# Nanobody design against a Staphylococcus phage envelope protein

Target, a phage envelope protein from Staphylococcus: MKFTKFNLKQALNSEVSTADFPETLKKIRECSVAKYVYDVKKGIYTFTNQDGDEIHIEGNSTSIIIPRHVDKTAFNEVLQASRAGEFTFDEFCNRAASFGIASWLVDLIHFNTTYFSKSGDVVKIVEIPKN

Starting nanobody, numbered sequentially along the chain: QVQLQESGGGLVQAGGSLRLSCAASGSLSNILAQGWYRQAPGKEREFVATIARNGDTFYADSVKGRFTISRDNAKNTVYLQMNSLKPEDTAVYYCAVLTYDRSRSSRYTTYWGQGTQVTVSS

Computed backbone of the complex, before any changes:
Amino acid sequence: MKFTKFNLKQALNSEVSTADFPETLKKIRECSVAKYVYDVKKGIYTFTNQDGDEIHIEGNSTSIIIPRHVDKTAFNEVLQASRAGEFTFDEFCNRAASFGIASWLVDLIHFNTTYFSKSGDVVKIVEIPKN
Amino acid sequence: QVQLQESGGGLVQAGGSLRLSCAASGSLSNILAQGWYRQAPGKEREFVATIARNGDTFYADSVKGRFTISRDNAKNTVYLQMNSLKPEDTAVYYCAVLTYDRSRSSRYTTYWGQGTQVTVSS
């Protein structure tokens, strides 16, 4: 798949619940994405390929004021519920925001997601299943 | 802008221990996290352990309880203590540094060391 806004929107639009996340990531990787960052407040994806080209895609911004203090225990519970398919993507984003998560970096070359606080501190690293 | 030098790899029998070191130099003010990845033959490079600038530590599930990451801020050096080694831990281990720079088009950058071989024999 070519690294294009159209193909990436198609991959993103296929997701129904957070249980679909591994399949959504596979589709994104098939679009030649090396990594992407999601900004929770702005609702913006920034996709990067291995050549350093960038594509920005707007999702849904949040009205939640992200606290500077991170509730790691609550966020871990949100992650567990997310794996169980309990949320849409927007519901996950709102829950993550309310507990202090401002962004995350999805690395599709090394298969992990790094979650960041508002101050840029690493909160959690989660491995991505390789199928 | 960040230079990394790994050391401490080698051959060890299953159940043994090794300690890896990674000295960082260059532009260190933008560092968010320092850590270790590994790559076995024919496999993708995968996350092992990370220590964030605030001191929090993170581990891959496969190494939790066996590996410990630590940092000496005075030497700008990160260590990976590897205990209870198994043959499946055999890989080239890479030091990695995650940086954030608002002035770059790709704001997040990972710098890599050259790698050090760890071989665990049965």
């Amino acid at each position: 798949m070519k690294f294009t806004k159209f193909n990436l929107k198609q991959a993103l639009n296929s997701e129904v619940s957070t249980a679909d996340f591994p399949e959504t990531l596979k589709k994104i990787r098939e679009c030649s994405v090396a990594k992407y960052v999601y900004d929770v407040k702005k609702g913006i994806y920034t996709f990067t390929n291995q050549d350093g080209d960038e594509i920005h895609i707007e999702g849904n911004s949040t009205s939640i004021i992200i606290p500077r203090h991170v509730d790691k225990t609550a966020f871990n519970e949100v992650l567990q519920a997310s794996r169980a398919g309990e949320f849409t993507f927007d519901e996950f984003c709102n829950r993550a925001a309310s507990f202090g998560i401002a962004s995350w970096l999805v690395d599709l070359i090394h298969f992990n997601t790094t979650y960041f606080s508002k101050s840029g501190d690493v909160v959690k690293i989660v491995e991505i299943p390789k199928n | 802008q960040v230079q990394l030098q790994e050391s401490g790899g080698g051959l060890v029998q299953a159940g043994g221990s090794l300690r890896l070191s990674c000295a960082a130099s260059g532009s260190l003010s933008n560092i968010l996290a320092q850590g270790w990845y590994r790559q076995a033959p024919g496999k993708e490079r995968e996350f092992v352990a990370t220590i964030a600038r605030n001191g929090d530590t993170f581990y891959a599930d496969s190494v939790k309880g066996r590996f410990t990451i630590s940092r000496d801020n005075a030497k700008n050096t990160v260590y990976l203590q590897m205990n209870s080694l198994k043959p499946e831990d055999t890989a080239v281990y890479y030091c990695a540094v995650l940086t954030y720079d608002r002035s770059r088009s790709s704001r997040y950058t990972t710098y890599w060391g050259q790698g050090t071989q760890v071989t665990v024999s049965s």

All structures and outcomes here are computed predictions, not laboratory measurements.

## Leu32→Asp/Ala33→Phe

Due to Leu32→Asp/Ala33→Phe, the predicted interaction is severely undermined. In the parent's CDR1, Leu32 rests on target Phe116 and Ala33 grazes target Val122. The mutant has no reliable pose. A charge beside an aromatic ring or crowding from the larger side chain could be responsible.

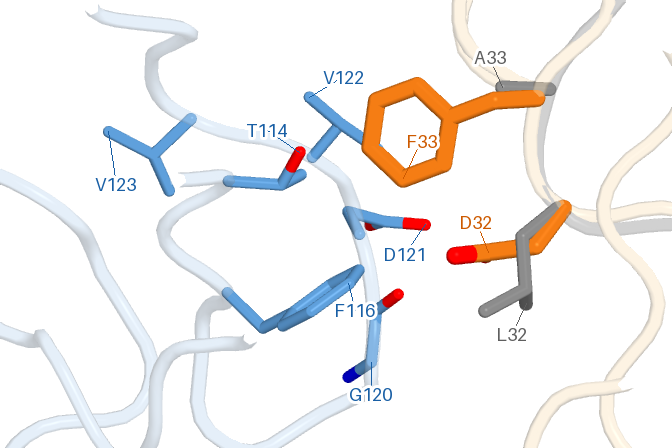
Leu32→Asp/Ala33→Phe laid onto the parent's pose near target Phe116 and Val122, with old side chains gray, new ones orange and target residues blue. Dashes in these pictures mark polar contacts in a single prediction; only those that persist from model to model count as bonds in the text.

## Ser105→Gly/Ser106→Gly

With Ser105→Gly/Ser106→Gly, predicted binding improves over the parent. In CDR3, Ser105 brushes target Glu54, while Ser106 hydrogen-bonds to target Lys35 and, through its backbone, to Glu54. Neither glycine keeps a steady contact, but binder Arg107 gains a salt bridge to Glu54, perhaps because a more flexible loop lets it reach. This mutant becomes the parent.

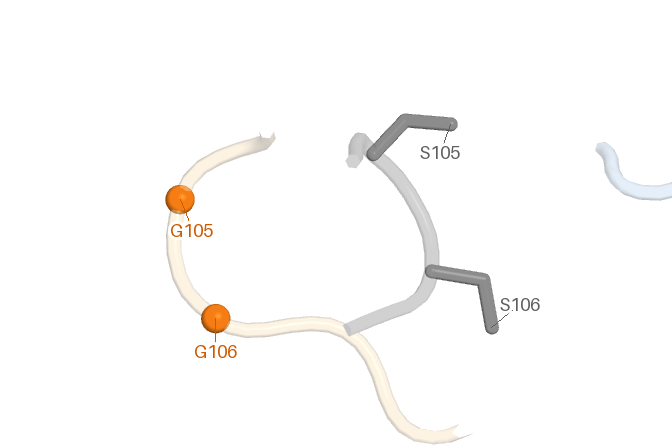
Ser105→Gly/Ser106→Gly, with the old binder laid onto the new pose and no target residue near enough to draw.

## Ala33→Gln/Asp56→Glu

The Ala33→Gln/Asp56→Glu mutant should bind far less tightly than the parent. Asp56 in CDR2 forms a salt bridge with target Lys72, and Ala33 just reaches target Val122. Glutamate preserves the charge, yet the mutant cannot be placed with confidence. Its extra length may not fit, or position 33 may lack room for glutamine.

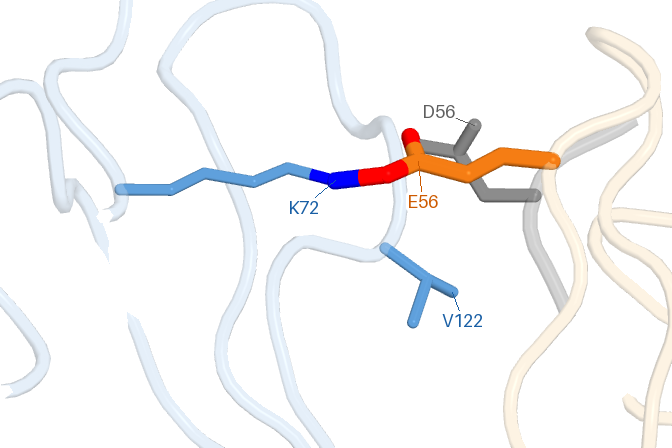
Asp56→Glu with target Lys72 and Val122.

## Phe58→Ile/Tyr108→Met

The modelled interaction of Phe58→Ile/Tyr108→Met loses much of the parent's strength. Phe58 in CDR2 lies along target Val122, Val123, Lys124 and Ile125. Tyr108 in CDR3 covers target Val37, Leu105 and Phe116, and its backbone hydrogen-bonds to target Lys35. Both replacements are hydrophobic, but no dependable pose emerges, suggesting that at least one site needs a ring's broad face.

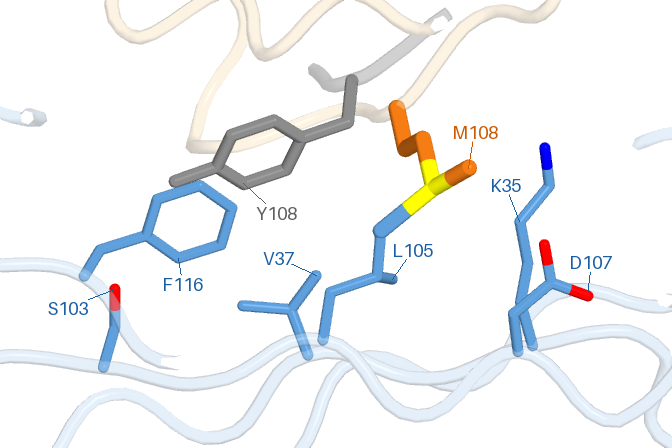
Tyr108→Met with target Lys35, Val37, Leu105 and Phe116.

## Arg53→Glu/Tyr108→Leu

For Arg53→Glu/Tyr108→Leu, predicted binding gets much worse. Arg53 in CDR2 pairs with target Asp121 and hydrogen-bonds to the backbone of target Ser119. Glutamate would bring like charges together, while leucine would cover less of the hydrophobic patch beneath Tyr108. Either could explain why the pose becomes uncertain.

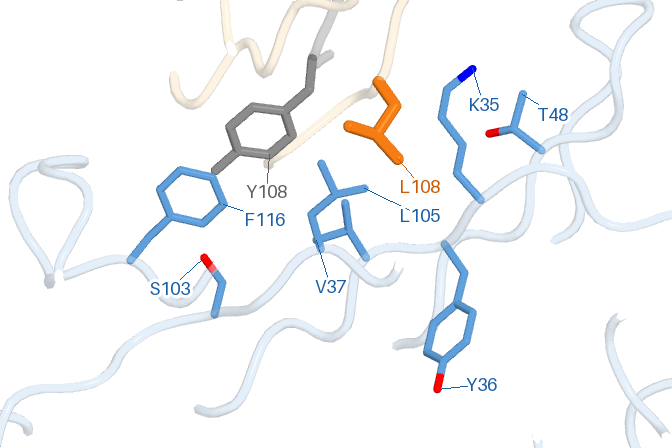
Tyr108→Leu with target Lys35, Val37, Leu105 and Phe116.

## Ile31→Met/Gly105→Pro

Due to Ile31→Met/Gly105→Pro, the predicted interaction is reinforced. Neither position, in CDR1 and CDR3 respectively, touches the target steadily before or after. However, binder Arg104 gains a salt bridge to target Glu54. Proline may stiffen the loop in a useful shape, though its effect cannot be separated from methionine's. This mutant becomes the parent.

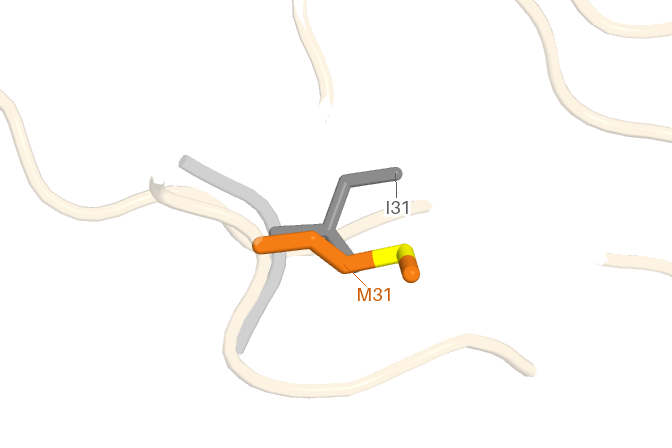
Ile31→Met, with no target residue near enough to draw.

## Asp56→Gln/Phe58→Arg

With Asp56→Gln/Phe58→Arg, predicted binding deteriorates sharply. Glutamine removes the charge that pairs with target Lys72, and arginine replaces the ring on target residues 122–125 with a positive group near target Lys124. Both changes plausibly contribute to the lack of a trustworthy pose.

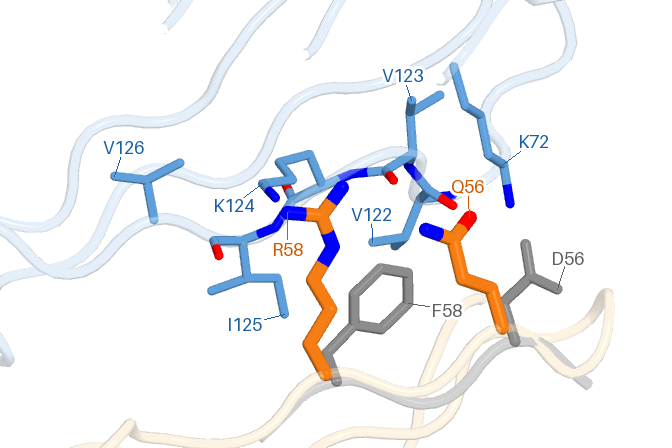
Asp56→Gln/Phe58→Arg laid onto the parent's pose, with target Lys72 and Val122 through Val126.

## Asn30→Gly/Thr109→Val

The Asn30→Gly/Thr109→Val mutant should bind about as well as the parent. Neither the CDR1 nor the CDR3 position makes a lasting target contact in either design. Binder Arg104 loses its salt bridge to target Glu54, which suggests that this pairing is dispensable. The changes are not carried forward.

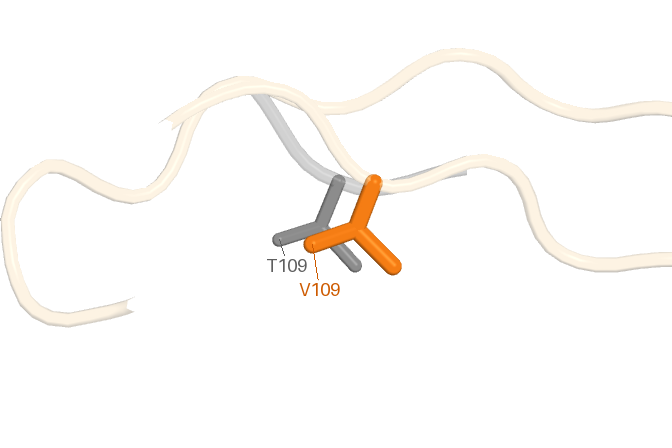
Thr109→Val, with no target residue near enough to draw.

## Arg104→Ile/Tyr108→Val

The computed interaction of Arg104→Ile/Tyr108→Val is far weaker than the parent's, and its pose is unresolved. Isoleucine cannot pair with target Glu54, and valine is probably too short to span target Val37, Leu105 and Phe116. Since the previous mutant loses the Arg104 bridge without evident cost, the missing tyrosine is the likelier cause.

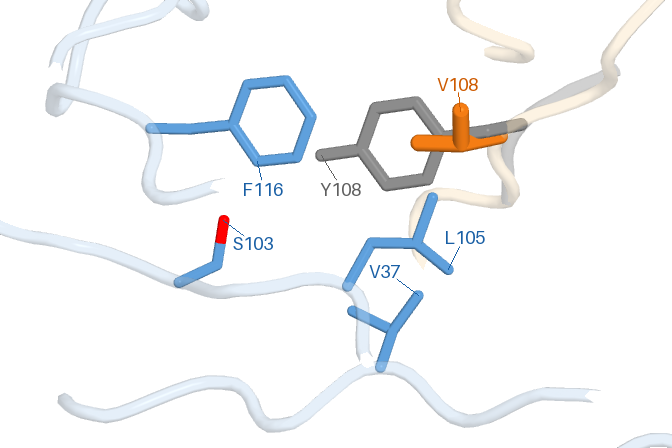
Tyr108→Val with target Val37, Leu105 and Phe116.

## Arg53→Ile/Leu98→Ala

When it comes to Arg53→Ile/Leu98→Ala, expected binding gets much worse. Isoleucine offers neither a charge for target Asp121 nor a side-chain donor for the target's Ser119 backbone. Leu98 in CDR3 leans on target Phe116, where alanine would probably leave a gap. No convincing pose remains to distinguish these effects.

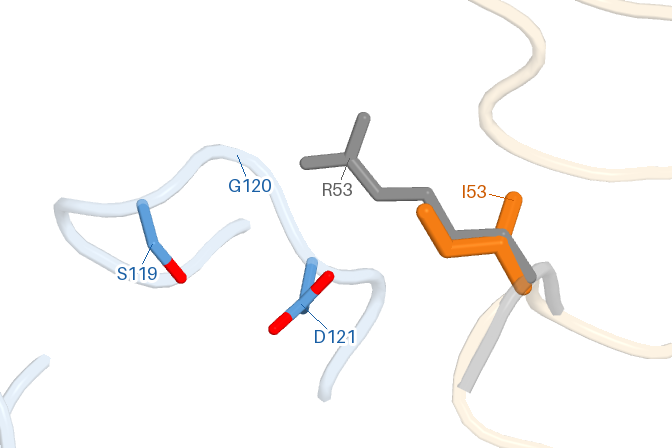
Arg53→Ile laid onto the parent's pose, with target Ser119, Gly120 and Asp121.

## Arg53→Trp/Arg107→Lys

Due to Arg53→Trp/Arg107→Lys, the modelled interaction is badly undermined, and the binder's placement is uncertain. Tryptophan gives up the salt bridge to target Asp121. In the parent, Arg107 lies against target Thr46 and Glu54, pairs with Glu54 and hydrogen-bonds to target His56. Lysine keeps the charge but may be unable to serve all these partners as arginine's branched tip does.

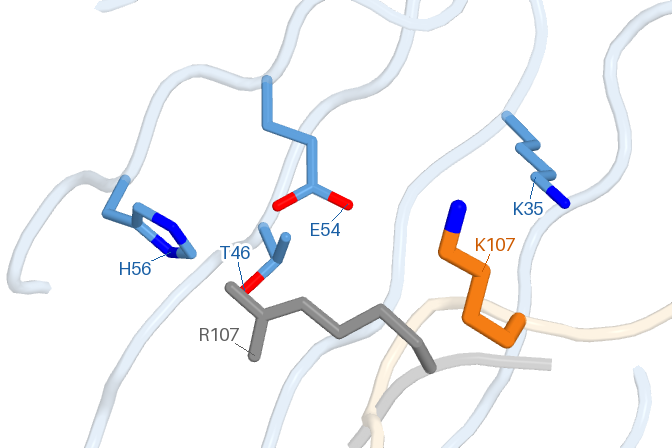
Arg107→Lys with target Lys35, Thr46, Glu54 and His56.

## Phe58→Trp/Tyr108→Lys

With Phe58→Trp/Tyr108→Lys, predicted binding deteriorates greatly, leaving no credible pose. Tryptophan stays aromatic but may be too bulky against target residues 122–125. Lysine would put a charge on tyrosine's hydrophobic patch, close to target Lys35. That alone might account for the result, so tryptophan's own effect is unknown.

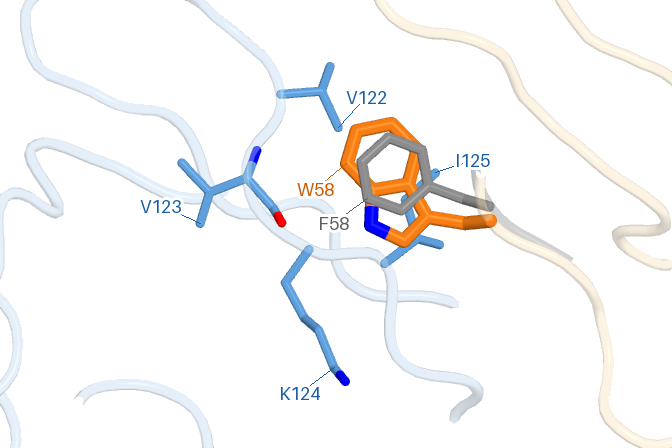
Phe58→Trp laid onto the parent's pose, with target Val122, Val123, Lys124 and Ile125.

## Arg53→Tyr/Tyr108→Asn

The Arg53→Tyr/Tyr108→Asn mutant should bind much less tightly than the parent, and it has no well-defined pose. Tyrosine at 53 can donate a hydrogen bond but cannot balance the charge of target Asp121. Small, polar asparagine seems a poor match for target Val37, Leu105 and Phe116.

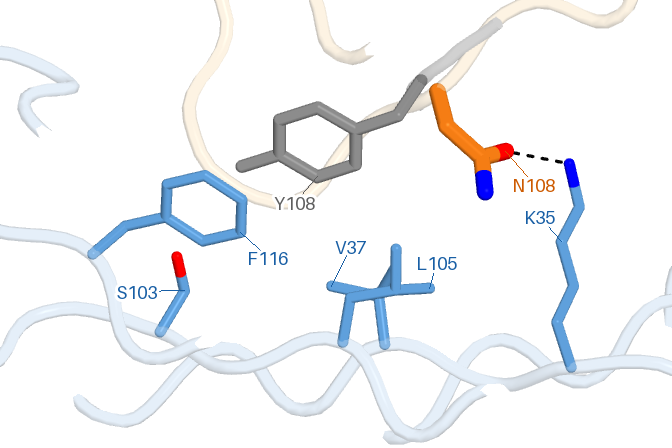
Tyr108→Asn with target Lys35, Val37, Leu105 and Phe116.

## Arg53→Asn/Tyr108→Trp

The predicted interaction of Arg53→Asn/Tyr108→Trp loses considerable strength against the parent, and the pose is again unreliable. Asparagine lacks arginine's reach and charge toward target Ser119 and Asp121. Tryptophan retains an aromatic face for the patch around target Phe116, but either its shape does not fit or losing Arg53 masks its effect.

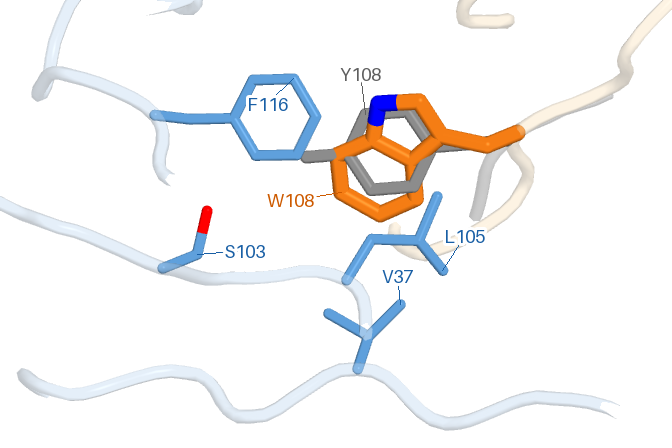
Tyr108→Trp with target Val37, Leu105 and Phe116.

## Leu98→Met/Tyr108→Ser

For Leu98→Met/Tyr108→Ser, computed binding gets far worse, with no settled pose. Both parent residues contact target Phe116. Methionine is a fairly mild substitute for leucine, whereas serine removes the whole ring, so poor coverage at position 108 is the more plausible explanation.

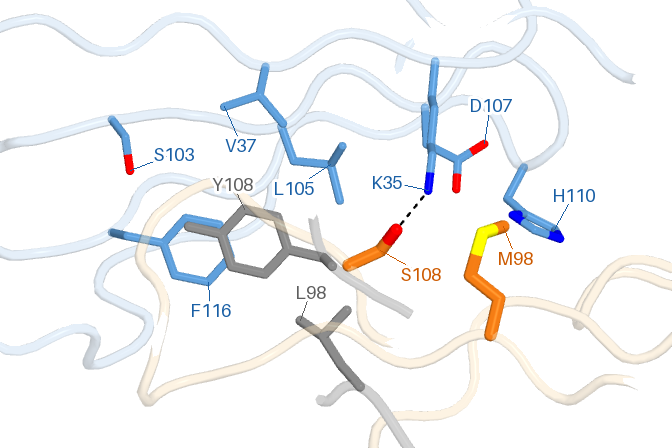
Leu98→Met/Tyr108→Ser with target Lys35, Val37, Leu105 and Phe116.

## Asp56→His/Arg104→Leu

Due to Asp56→His/Arg104→Leu, the predicted interaction is undermined, though a pose survives. His56 in the binder hydrogen-bonds to target Lys72 in place of the salt bridge. Leu104 only skims target Glu54, and binder Arg107 also loses its bridge to that residue. Binder Pro105 now meets target Gly52, and the backbone of binder Gly106 hydrogen-bonds to Glu54, but these contacts apparently do not make up for the lost charge pairs. The parent is retained.

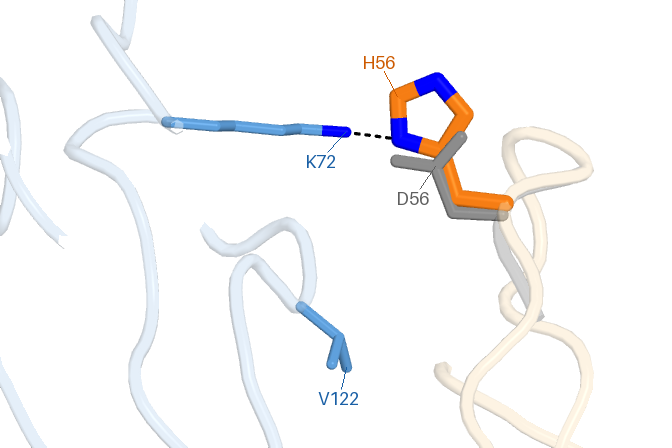
Asp56→His with target Lys72 and Val122.

## The final design

The best design comes from Ser105→Gly/Ser106→Gly followed by Ile31→Met/Gly105→Pro, and so differs from the start by Ile31→Met/Ser105→Pro/Ser106→Gly. It has a confidently modelled interface and is predicted to bind far better than the starting nanobody.

Final sequence: QVQLQESGGGLVQAGGSLRLSCAASGSLSNMLAQGWYRQAPGKEREFVATIARNGDTFYADSVKGRFTISRDNAKNTVYLQMNSLKPEDTAVYYCAVLTYDRSRPGRYTTYWGQGTQVTVSS

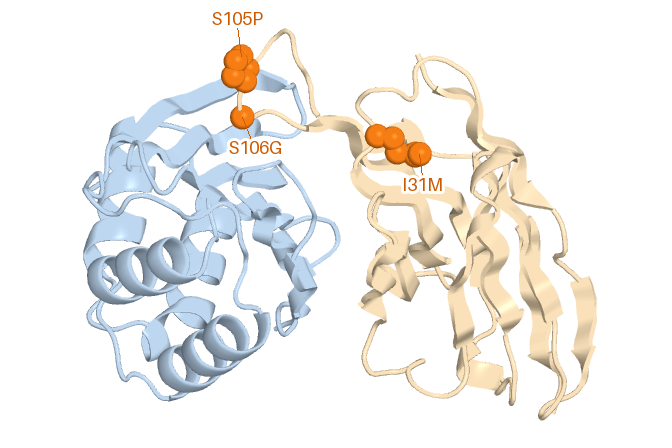
The final complex, with the target pale blue, the binder pale orange and side chains that differ from the start as orange spheres.

## What this target wants from a binder

The predictions favor hydrophobic cover on two target surfaces. Binder Tyr108 spans Val37, Leu105 and Phe116, with binder Leu98 also on Phe116. Binder Phe58 lies along residues 122–125, assisted by binder Ala52 and Phe47.

They also favor complementary charges: binder Arg53 for target Asp121, Asp56 for target Lys72, and Arg107, with the seemingly less important Arg104, for target Glu54. Both predicted gains come with a new arginine bridge to Glu54, and both alter positions that end up without steady contacts. Pro105 and Gly106 may therefore help by shaping CDR3.

The framework contributes too, though it is untested. Binder Tyr37, Arg45 and Trp112 meet target His110, Glu44 rests on target Phe111, and Glu46 pairs with target Lys130. Binder Asp61 makes a backbone hydrogen bond to target Glu127 despite their like charges.

The predictions argue against replacing Arg53, Phe58, Leu98 or Tyr108, enlarging Ala33, or removing the charge at 56. Every mutant has two changes, however, so no substitution is judged alone. The best-supported approach keeps the aromatic and charged contacts and varies the loop residues around them.